# Mutating a minibinder against Metaxin

The target is Metaxin from Percomorphaceae, possibly a single domain of the protein.

Target sequence: MNGNMAAAMELRCWGGDWGLPSVHTESLIVLAYAKFSGAKVTVSPIDWTWRTLTATVPELLCGDSAVQEPTQILNFLRKQRFNADFELTARQGADTMAYIALIEEKLMPAVLHTFWVDAENYANLTRPWFASHSPFPLNFIVPSRHANAALSRILLTKGEAPLHRITEVEGKIYSDAKECLNLLAYRLGQANFFFGNSPTSLDAFVFGFVAPLYKASLPSSPLQSHLKQLDNITHFCDNILAVYFSSDHPNG

Starting minibinder: ESELEEELEVIDELIEFFKEELEDAEDDGGDDDDRTDDLKEMIRLLYKVRDADNEEEFYERLEDFKEFAKEYVANNPDDFFRYRR

Predicted starting complex, target first:
Amino acid sequence: MNGNMAAAMELRCWGGDWGLPSVHTESLIVLAYAKFSGAKVTVSPIDWTWRTLTATVPELLCGDSAVQEPTQILNFLRKQRFNADFELTARQGADTMAYIALIEEKLMPAVLHTFWVDAENYANLTRPWFASHSPFPLNFIVPSRHANAALSRILLTKGEAPLHRITEVEGKIYSDAKECLNLLAYRLGQANFFFGNSPTSLDAFVFGFVAPLYKASLPSSPLQSHLKQLDNITHFCDNILAVYFSSDHPNG
Amino acid sequence: ESELEEELEVIDELIEFFKEELEDAEDDGGDDDDRTDDLKEMIRLLYKVRDADNEEEFYERLEDFKEFAKEYVANNPDDFFRYRR
């Protein structure tokens, strides 16, 4: 490794638990892609200030650059010569974009609902976890900020009527997510990764949404139960953890 | 002044959070005098932080709130969340 190739890269992200290097989907996407592409990224704690309550996490710091949002971070890494997608054909690149869009339309709302909207899961798992990893006194409001953001993302994605109809939408949200998981399992088949034996951006995105849903100690989730029945998808997650994160300390 | 804009936004969110906690406490049929009184006091202290005339006064008043809130959490460990010190 040539020490003068790039400035040190730090990722400010939510920490790990449940056997994961992070419990946070967007943080996991970046962490996984960095491992797949060979990028050396140091995990740093969130630099809490009153201003960071409005800042987007994860955030990648490299020299004078600060980059947020998983897609932008992955693009930055590709420009820094860490391109896990380099060998993909044009068709595979188009498929990557199509599957990521599908995940964001059909799977993401259910994952967000599971952790941030479902009352039992929020009160007993999500709220305590995020509060315990935020500094006093900000920890009184950090979980509600994230829950409100999650609800807004669900509503923008689904284009649904006001919240008074959420029970009608919830059934559709979860049925779409189950179908999306079934489609991903079918597409993966018996392969180690979505495009063969080398993981790419699509694998990072699938892992980021699926792994927290798979590993969390959720009080109640039929979606998690369904996911655990998809043996190739759970093996996909276990394999990534074993191959790329075995030297990490995934408990936070 | 305006250089505390983000901080004042956070104070407003803390006020809203404790107002919701107070409503929940009152809805439990809990005219629980101690907890309800403590929630009202936290809200009062946060308004004093919000009304500070300058940055120094803002942080002095914020410390008053934090001291009260720490004692509240110590006396009501199950109310909001577990967290590490």
């Amino acid at each position: 490794m040539n020490g003068n190739m790039a400035a040190a890269m730090e990722l400010r992200c939510w920490g790990g638990d449940w056997g994961l290097p992070s419990v946070h989907t967007e943080s996991l996407i970046v962490l996984a892609y960095a491992k797949f592409s060979g990028a050396k990224v140091t995990v740093s704690p969130i630099d809490w200030t009153w201003r960071t309550l409005t800042a987007t996490v994860p955030e990648l710091l490299c020299g004078d650059s600060a980059v947020q949002e998983p897609t932008q971070i992955l693009n930055f890494l590709r420009k820094q010569r860490f391109n896990a997608d380099f060998e993909l054909t044009a068709r595979q690149g188009a498929d990557t974009m199509a599957y990521i869009a599908l995940i964001e339309e059909k799977l993401m709302p259910a994952v967000l609902h599971t952790f941030w909207v479902d009352a039992e899961n929020y009160a007993n798992l999500t709220r305590p976890w995020f509060a315990s990893h935020s500094p006093f006194p900000l920890n009184f409001i950090v979980p509600s900020r994230h829950a409100n953001a999650a609800l807004s993302r669900i509503l923008l994605t689904k284009g649904e009527a006001p919240l008074h109809r959420i029970t009608e939408v919830e059934g559709k949200i979860y049925s779409d997510a189950k179908e999306c998981l079934n489609l991903l399992a079918y597409r993966l088949g018996q392969a180690n990764f979505f495009f063969g034996n080398s993981p790419t951006s699509l694998d990072a995105f699938v892992f980021g949404f699926v792994a927290p849903l798979y590993k969390a100690s959720l009080p109640s989730s039929p979606l998690q139960s369904h996911l655990k029945q998809l043996d190739n998808i759970t093996h996909f997650c276990d394999n990534i953890l074993a191959v790329y994160f075995s030297s990490d300390h995934p408990n936070g | 002044e305006s250089e505390l804009e983000e901080e004042l936004e956070v104070i407003d969110e803390l006020i809203e959070f404790f107002k919701e906690e107070l409503e929940d406490a009152e809805d439990d049929g809990g005219d629980d005098d101690d907890r309800t009184d403590d929630l009202k006091e936290m809200i009062r202290l946060l308004y004093k932080v919000r009304d500070a005339d300058n940055e120094e006064e803002f942080y002095e008043r914020l410390e008053d709130f934090k001291e009260f809130a720490k004692e509240y959490v110590a006396n009501n460990p199950d109310d909001f969340f577990r967290y590490r010190r």

All structures and binding outcomes here are computed predictions, with no affinity measurements behind them.

## Variant 1: E13→D, E63→D

In the binder's helix 1, E13 rests against the target's I141 and forms a salt bridge with its R145. E63, in helix 3, has no stable contact. Computed binding goes down sharply, and the complex cannot be modelled reliably. Aspartate keeps the charge but is one carbon shorter, so D13 may struggle to reach target R145.

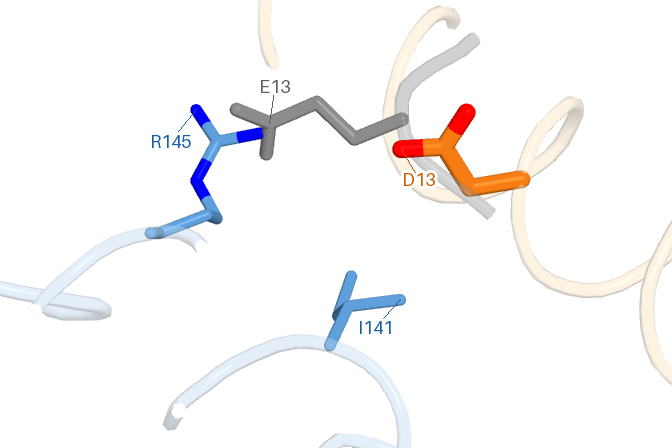
E13→D near target I141 and R145, with the old side chain gray, the new one orange and target residues blue. In every panel, a dashed line is a polar contact in that particular model; only those that persist from model to model count as bonds in the text.

## Variant 2: E6→Q, K66→R

Binder E6, in helix 1, pairs with the target's R51, while K66, in helix 3, lies against target F136 and P137. The variant underperforms badly in silico. Q6 hydrogen-bonds to target T54, R66 moves to target W50, and binder L14 trades target F140 for W50. The lost charge pair or the bulkier arginine could be responsible.

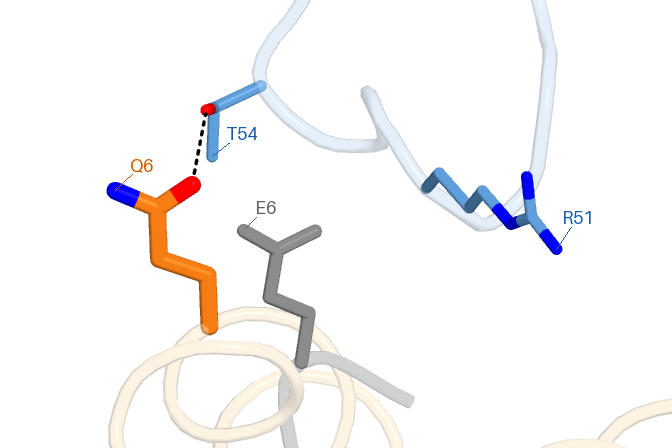
E6→Q with target R51 and T54.

## Variant 3: V10→F, L14→Y, L62→M, R82→K

Binder V10 touches target W50 and L53, L14 touches target F140 and I141, and L62, in helix 3, meets target W50. R82, in helix 4, has no lasting partner. The combination is predicted to be strongly deleterious, and no trustworthy binding mode emerges. Aromatic rings on neighboring turns of helix 1 may overfill space that suits aliphatic side chains.

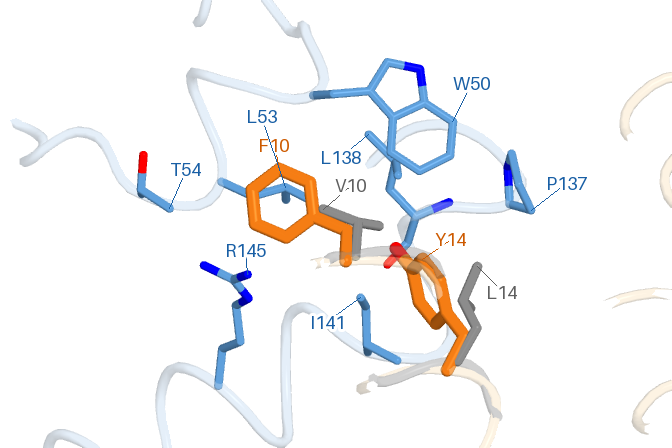
L14→Y and V10→F, overlaid on the earlier pose, with target W50, L53, T54, P137, L138, I141 and R145.

## Variant 4: E6→A, E7→F, L14→I, K66→R

The binder's E6 pairs with target R51, E7 lies against W50, L14 meets F140 and I141, and K66 meets F136 and P137. These mutations are computed to be highly unfavorable. The binder shifts: A6 and F7 only graze the target, I14 sits on target P137 and I141, and R66 finds no partner. Binder V10 and I11 both leave target W50, so poorer burial of that ring is a plausible cost.

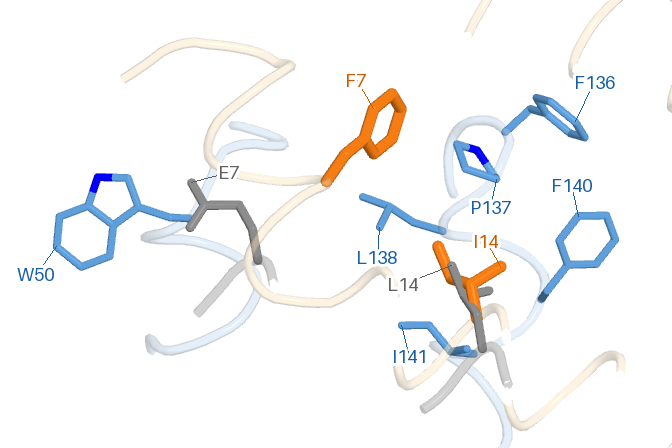
L14→I and E7→F with target W50, F136, P137, L138, F140 and I141.

## Variant 5: K48→R, F68→K, K70→D, Y83→L

Of these binder residues, only K70 in helix 3 consistently touches the target, at F136. Computed binding goes down, and the starting sequence remains the best design so far. In a shifted pose, D70 is out of contact, L83 reaches target R127, and binder E6 swaps target R51 for R145. Aspartate offers little to an aromatic ring, and a charge replacing F68 might disturb the binder's own packing.

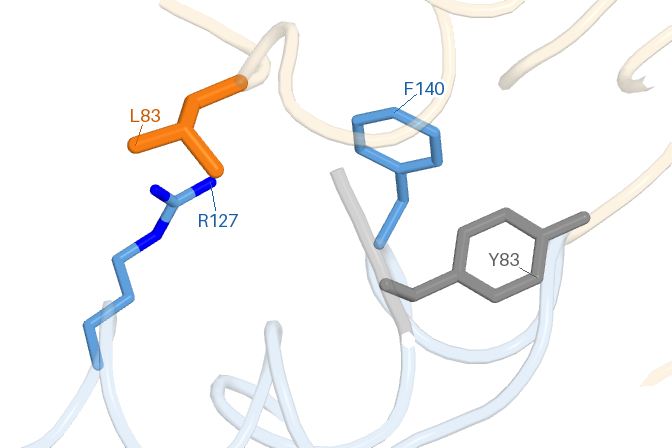
Y83→L with target R127 and F140, the old binder overlaid on the new pose.

## Variant 6: E6→Y, R84→L

Binder E6 forms its salt bridge with target R51, while R84, in the tail, has no regular contact. The pair is predicted to be neutral and is not kept. Y6 still leans on target R51. L84 touches target N139 and F140 and makes a backbone hydrogen bond to N139, while binder F80 loses F140. Either gains offset losses or the salt bridge matters little.

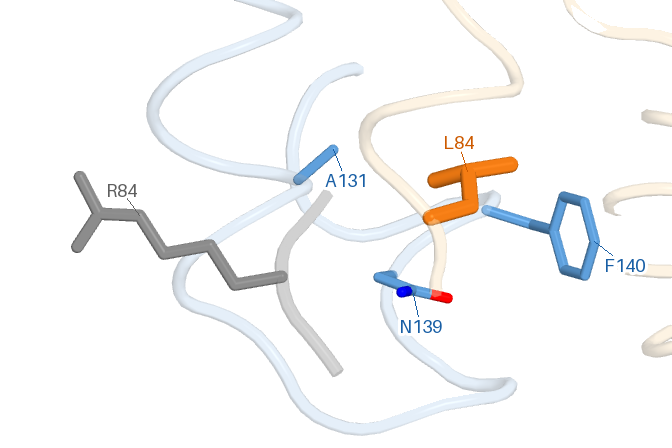
R84→L with target A131, N139 and F140, the old binder superposed on the new pose.

## Variant 7: L14→V, K66→R, F81→R, Y83→W

Binder L14 contacts target F140 and I141, and K66 contacts F136 and P137. In helix 4, F81 covers target A131, N139 and F140, while Y83 has no stable contact. Computed binding drops steeply, leaving the binder's placement uncertain. Shrinking L14 and charging F81 probably both remove nonpolar cover from target F140, though R66 is again a suspect.

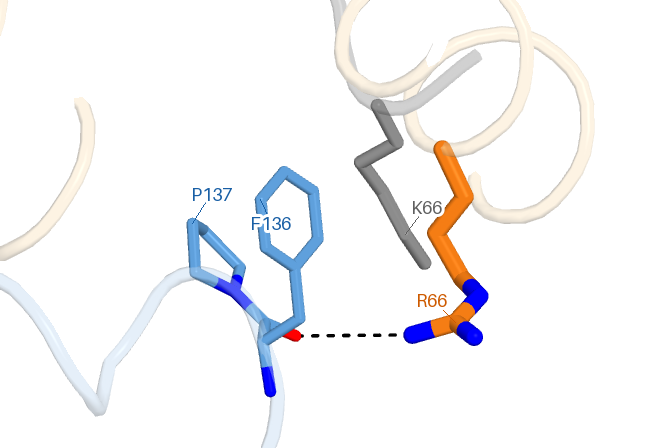
K66→R with target F136 and P137.

## Variant 8: E7→L, F18→V, V73→I, Y83→T

Binder E7 touches target W50, F18 (helix 1) and V73 (helix 3) both touch target F140, and Y83 is unengaged. This set underperforms in silico. L7 stays on target W50, I73 turns to target F136, and neither V18 nor T83 holds a contact. New salt bridges from binder E3 and E55 to target R51 apparently fail to make up for the lost aromatic packing.

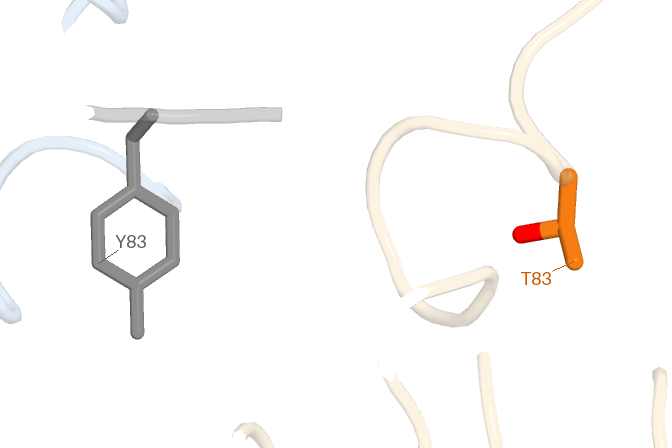
Y83→T, with the old binder overlaid on the new pose and no target residue near enough to draw.

## Variant 9: E13→Y, K70→R

Binder E13 touches target I141 and pairs with R145, and K70 lies against target F136. The prediction is strongly unfavorable. R70 keeps target F136, and Y13 meets target L53 and R145 without a salt bridge. The binder moves, and its L14 and F17 both lose target F140. A large neutral ring seems a poor substitute for glutamate here.

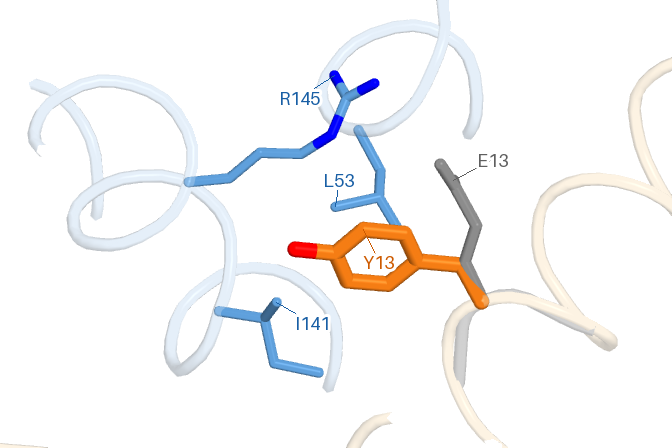
E13→Y with target L53, I141 and R145, the old binder superposed on the new pose.

## Variant 10: I11→E, K70→P, F81→Y, R84→Q

Binder I11 rests on target W50, K70 on F136, and F81 on A131, N139 and F140. R84 has no lasting contact. The variant falls far behind in silico, with no dependable model of the complex. Proline may break helix 3, and E11 would put a charge against the target's tryptophan.

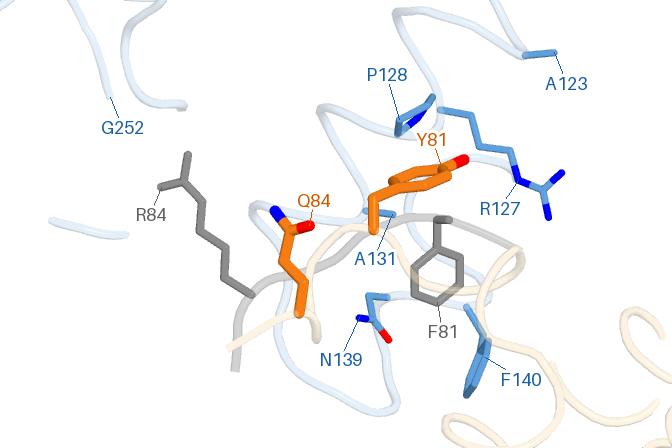
F81→Y and R84→Q, overlaid on the earlier pose, with target A123, R127, P128, A131, N139, F140 and G252.

## Variant 11: E13→A, F17→V, F80→M, Y83→F

Binder E13 engages target I141 and R145, F17 touches F140 and I141, and F80 touches F140. Y83 has no regular partner. The mutations are predicted to be severely deleterious. The binder repositions, with A13 on target L53, V17 on I141 and R145, F83 on S144 and N148, and M80 out of contact. Losing both the salt bridge and the rings around target F140 likely outweighs these additions.

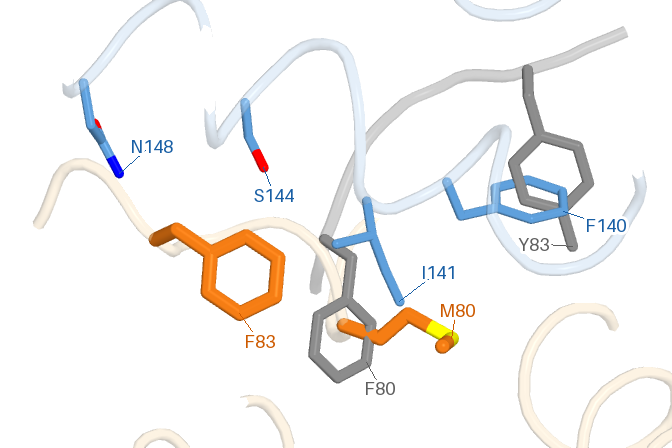
Y83→F and F80→M with target F140, I141, S144 and N148, the old binder overlaid on the new pose.

## Variant 12: V10→I, K70→D, F80→Y, F81→A

Binder V10 meets target W50 and L53, K70 meets F136, F80 meets F140, and F81 spans A131, N139 and F140. Computed binding goes down. In an altered pose, I10 touches target L53 and R145, Y80 moves to target F136, and D70 and A81 are disengaged. None of them now touches target W50 or F140, which may explain the decline.

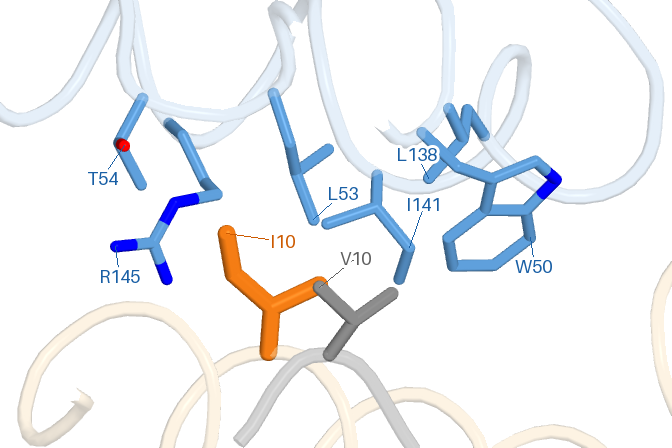
V10→I with target W50, L53, T54, L138, I141 and R145.

## Variant 13: L62→A, K66→Q

On helix 3, binder L62 touches target W50, and K66 lies against target F136 and P137. The variant outperforms the starting design in silico and becomes the best design so far, so both mutations carry forward. A62 keeps target W50. Q66 touches target W50 and P135 and hydrogen-bonds to W50 and the backbone of F136.

The pose shifts too: binder E6 and E7 leave target R51 and W50 for T54. Alanine may make room for the tryptophan, while glutamine's amide, which both donates and accepts hydrogen bonds, links two target loops. Their separate contributions are unknown.

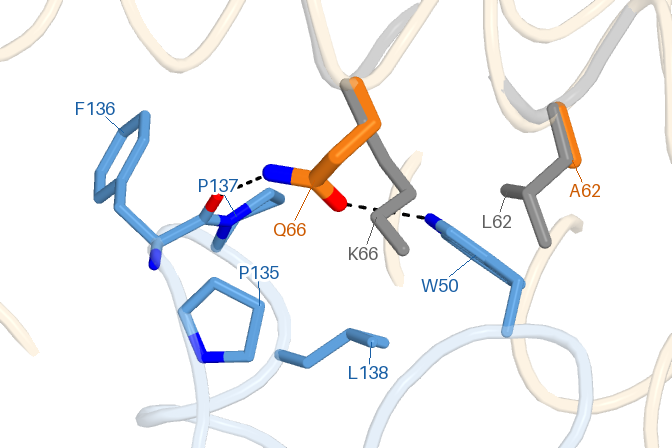
K66→Q and L62→A with target W50, P135, F136, P137 and L138, the old binder superposed on the new pose.

## Variant 14: E6→D, L14→W, Y59→D, V73→L

In the new pose, binder E6 touches target T54, and L14 sits among W50, P137 and I141. On helix 3, Y59 contacts target W50 and R51, and V73 contacts F136. The set is computed to be very unfavorable, and the model settles on no reliable arrangement. Tryptophan may be too large for position 14, and D59 removes a ring from beside target W50.

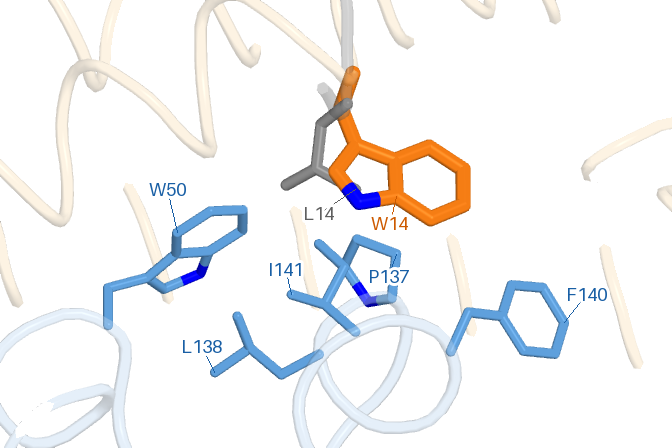
L14→W with target W50, P137, L138, F140 and I141.

## Variant 15: I11→A, E63→D, K70→N, Y83→L

Binder I11 touches target W50, E63 now pairs with target R51, K70 has no stable contact, and Y83 rests on target F140. Computed binding goes up, and all four mutations join the best design so far. A11 retains target W50, D63 retains the salt bridge, N70 brushes target P135 and F136, and L83 touches both F136 and F140.

Binder L46 and F58 also reach target W50, perhaps because alanine lets the ring settle deeper. Binder R84, however, comes near the like-charged target R127. E63→D and Y83→L each appeared earlier in losing variants, so their effects may depend on the pose or the accompanying mutations.

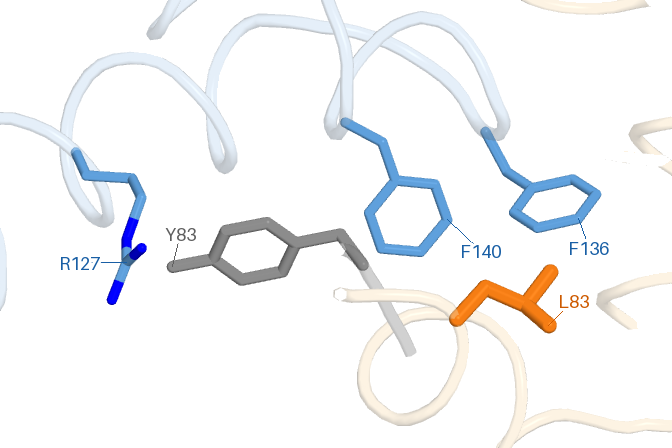
Y83→L with target R127, F136 and F140.

## Variant 16: E9→D, L14→V, Q66→E, F80→Y

Binder E9 pairs with target R145, L14 touches W50, P137 and I141, Q66 hydrogen-bonds to W50 and the F136 backbone, and F80 engages F136 and N139. The result is predicted to be deleterious. D9 keeps its salt bridge, and Y80 adds a hydrogen bond to the backbone of target S134. However, V14 loses target I141, and E66, which cannot donate as an amide does, loses the glutamine's hydrogen bonds. These losses probably dominate.

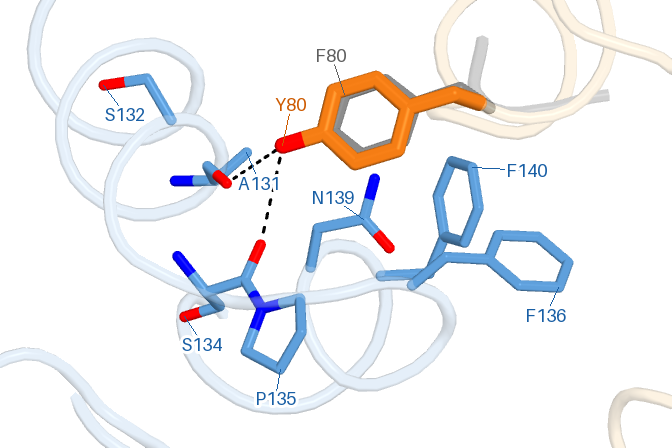
F80→Y with target A131, S132, S134, P135, F136, N139 and F140.

## Variant 17: E3→K, E7→L

Binder E3, in the loop before helix 1, has no regular contact, and E7 hydrogen-bonds to target T54. Computed binding is essentially unchanged, and the mutations are not adopted. K3 grazes target R51 and T54, and L7 rests on T54. The hydrogen bond goes, as does binder E9's salt bridge to target R145, suggesting that neither is essential.

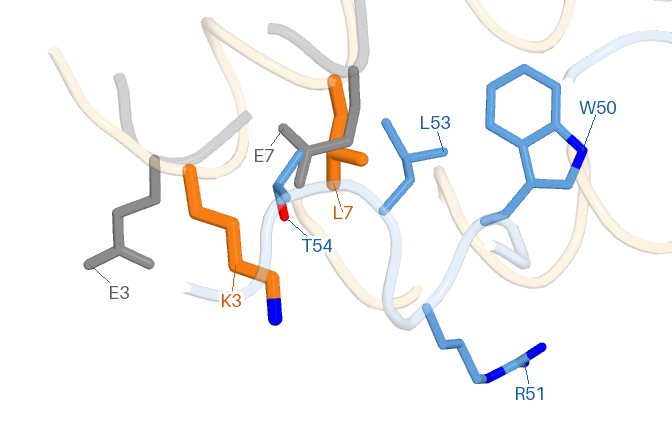
E7→L and E3→K with target W50, R51, L53 and T54.

## Variant 18: V10→F, A62→I, N70→W, R84→E

Binder V10 touches target W50, L53, I141 and R145, and A62 touches W50. N70 skims target P135 and F136, while R84 lies on F140 near R127. The variant underperforms by a wide margin in silico. F10 and I62 keep the same partners, W70 rests on target P135, and E84 forms a salt bridge with target R127. Yet binder A11, L46 and F58 all lose target W50, so the larger side chains may be pushing it out of its pocket.

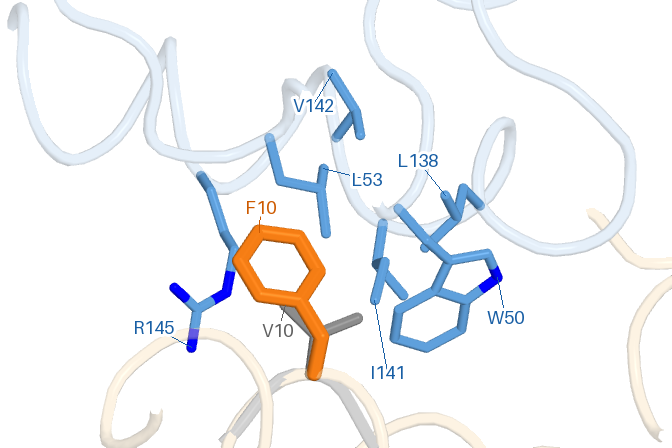
V10→F with target W50, L53, L138, I141, V142 and R145.

## The best design and what the target favors

Variant 15 is the best overall, carrying I11→A, L62→A, E63→D, K66→Q, K70→N and Y83→L. Its predicted binding is far better than the starting design's, and its interface is modelled with confidence.

Final sequence: ESELEEELEVADELIEFFKEELEDAEDDGGDDDDRTDDLKEMIRLLYKVRDADNEEEFYERADDFQEFANEYVANNPDDFFRLRR

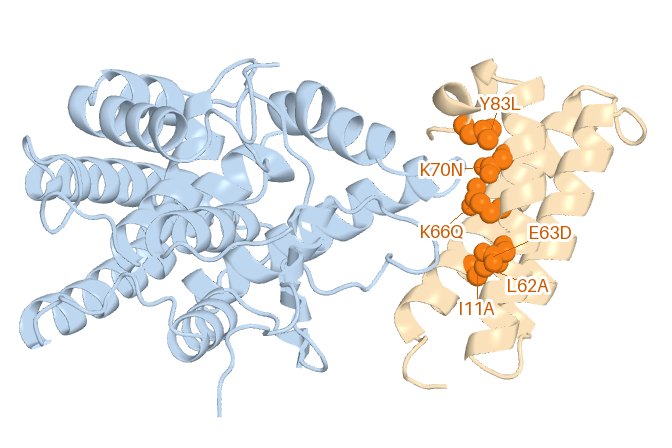
The whole final complex, with the target pale blue, the binder pale orange and side chains that differ from the start as orange spheres.

Every variant combines mutations, so preferences at single positions remain inferences. The predictions favor a roomy nonpolar pocket for target W50, with small residues at binder positions 11 and 62, lined by V10, L14, L46, F58, Y59 and F65. At position 66 they favor glutamine, which hydrogen-bonds to target W50 and the F136 backbone.

The target's F136, P137 and F140 call for hydrophobic cover, supplied by binder F17, F18, M42, F65, A69, Y72, V73, F80 and L83. Acidic residues suit the target's arginines: binder E6, E9 and E13 pair with R145, and D63 with R51. Positions 6 and 7 appear more tolerant than 13, where every replacement belongs to a variant with far poorer predicted binding.

The predictions argue against enlarging V10, replacing L14 or E13, putting a charge at 66, or stripping aromatic side chains from the nonpolar face. An added salt bridge or hydrogen bond is not expected to make up for looser packing around the target's aromatic rings.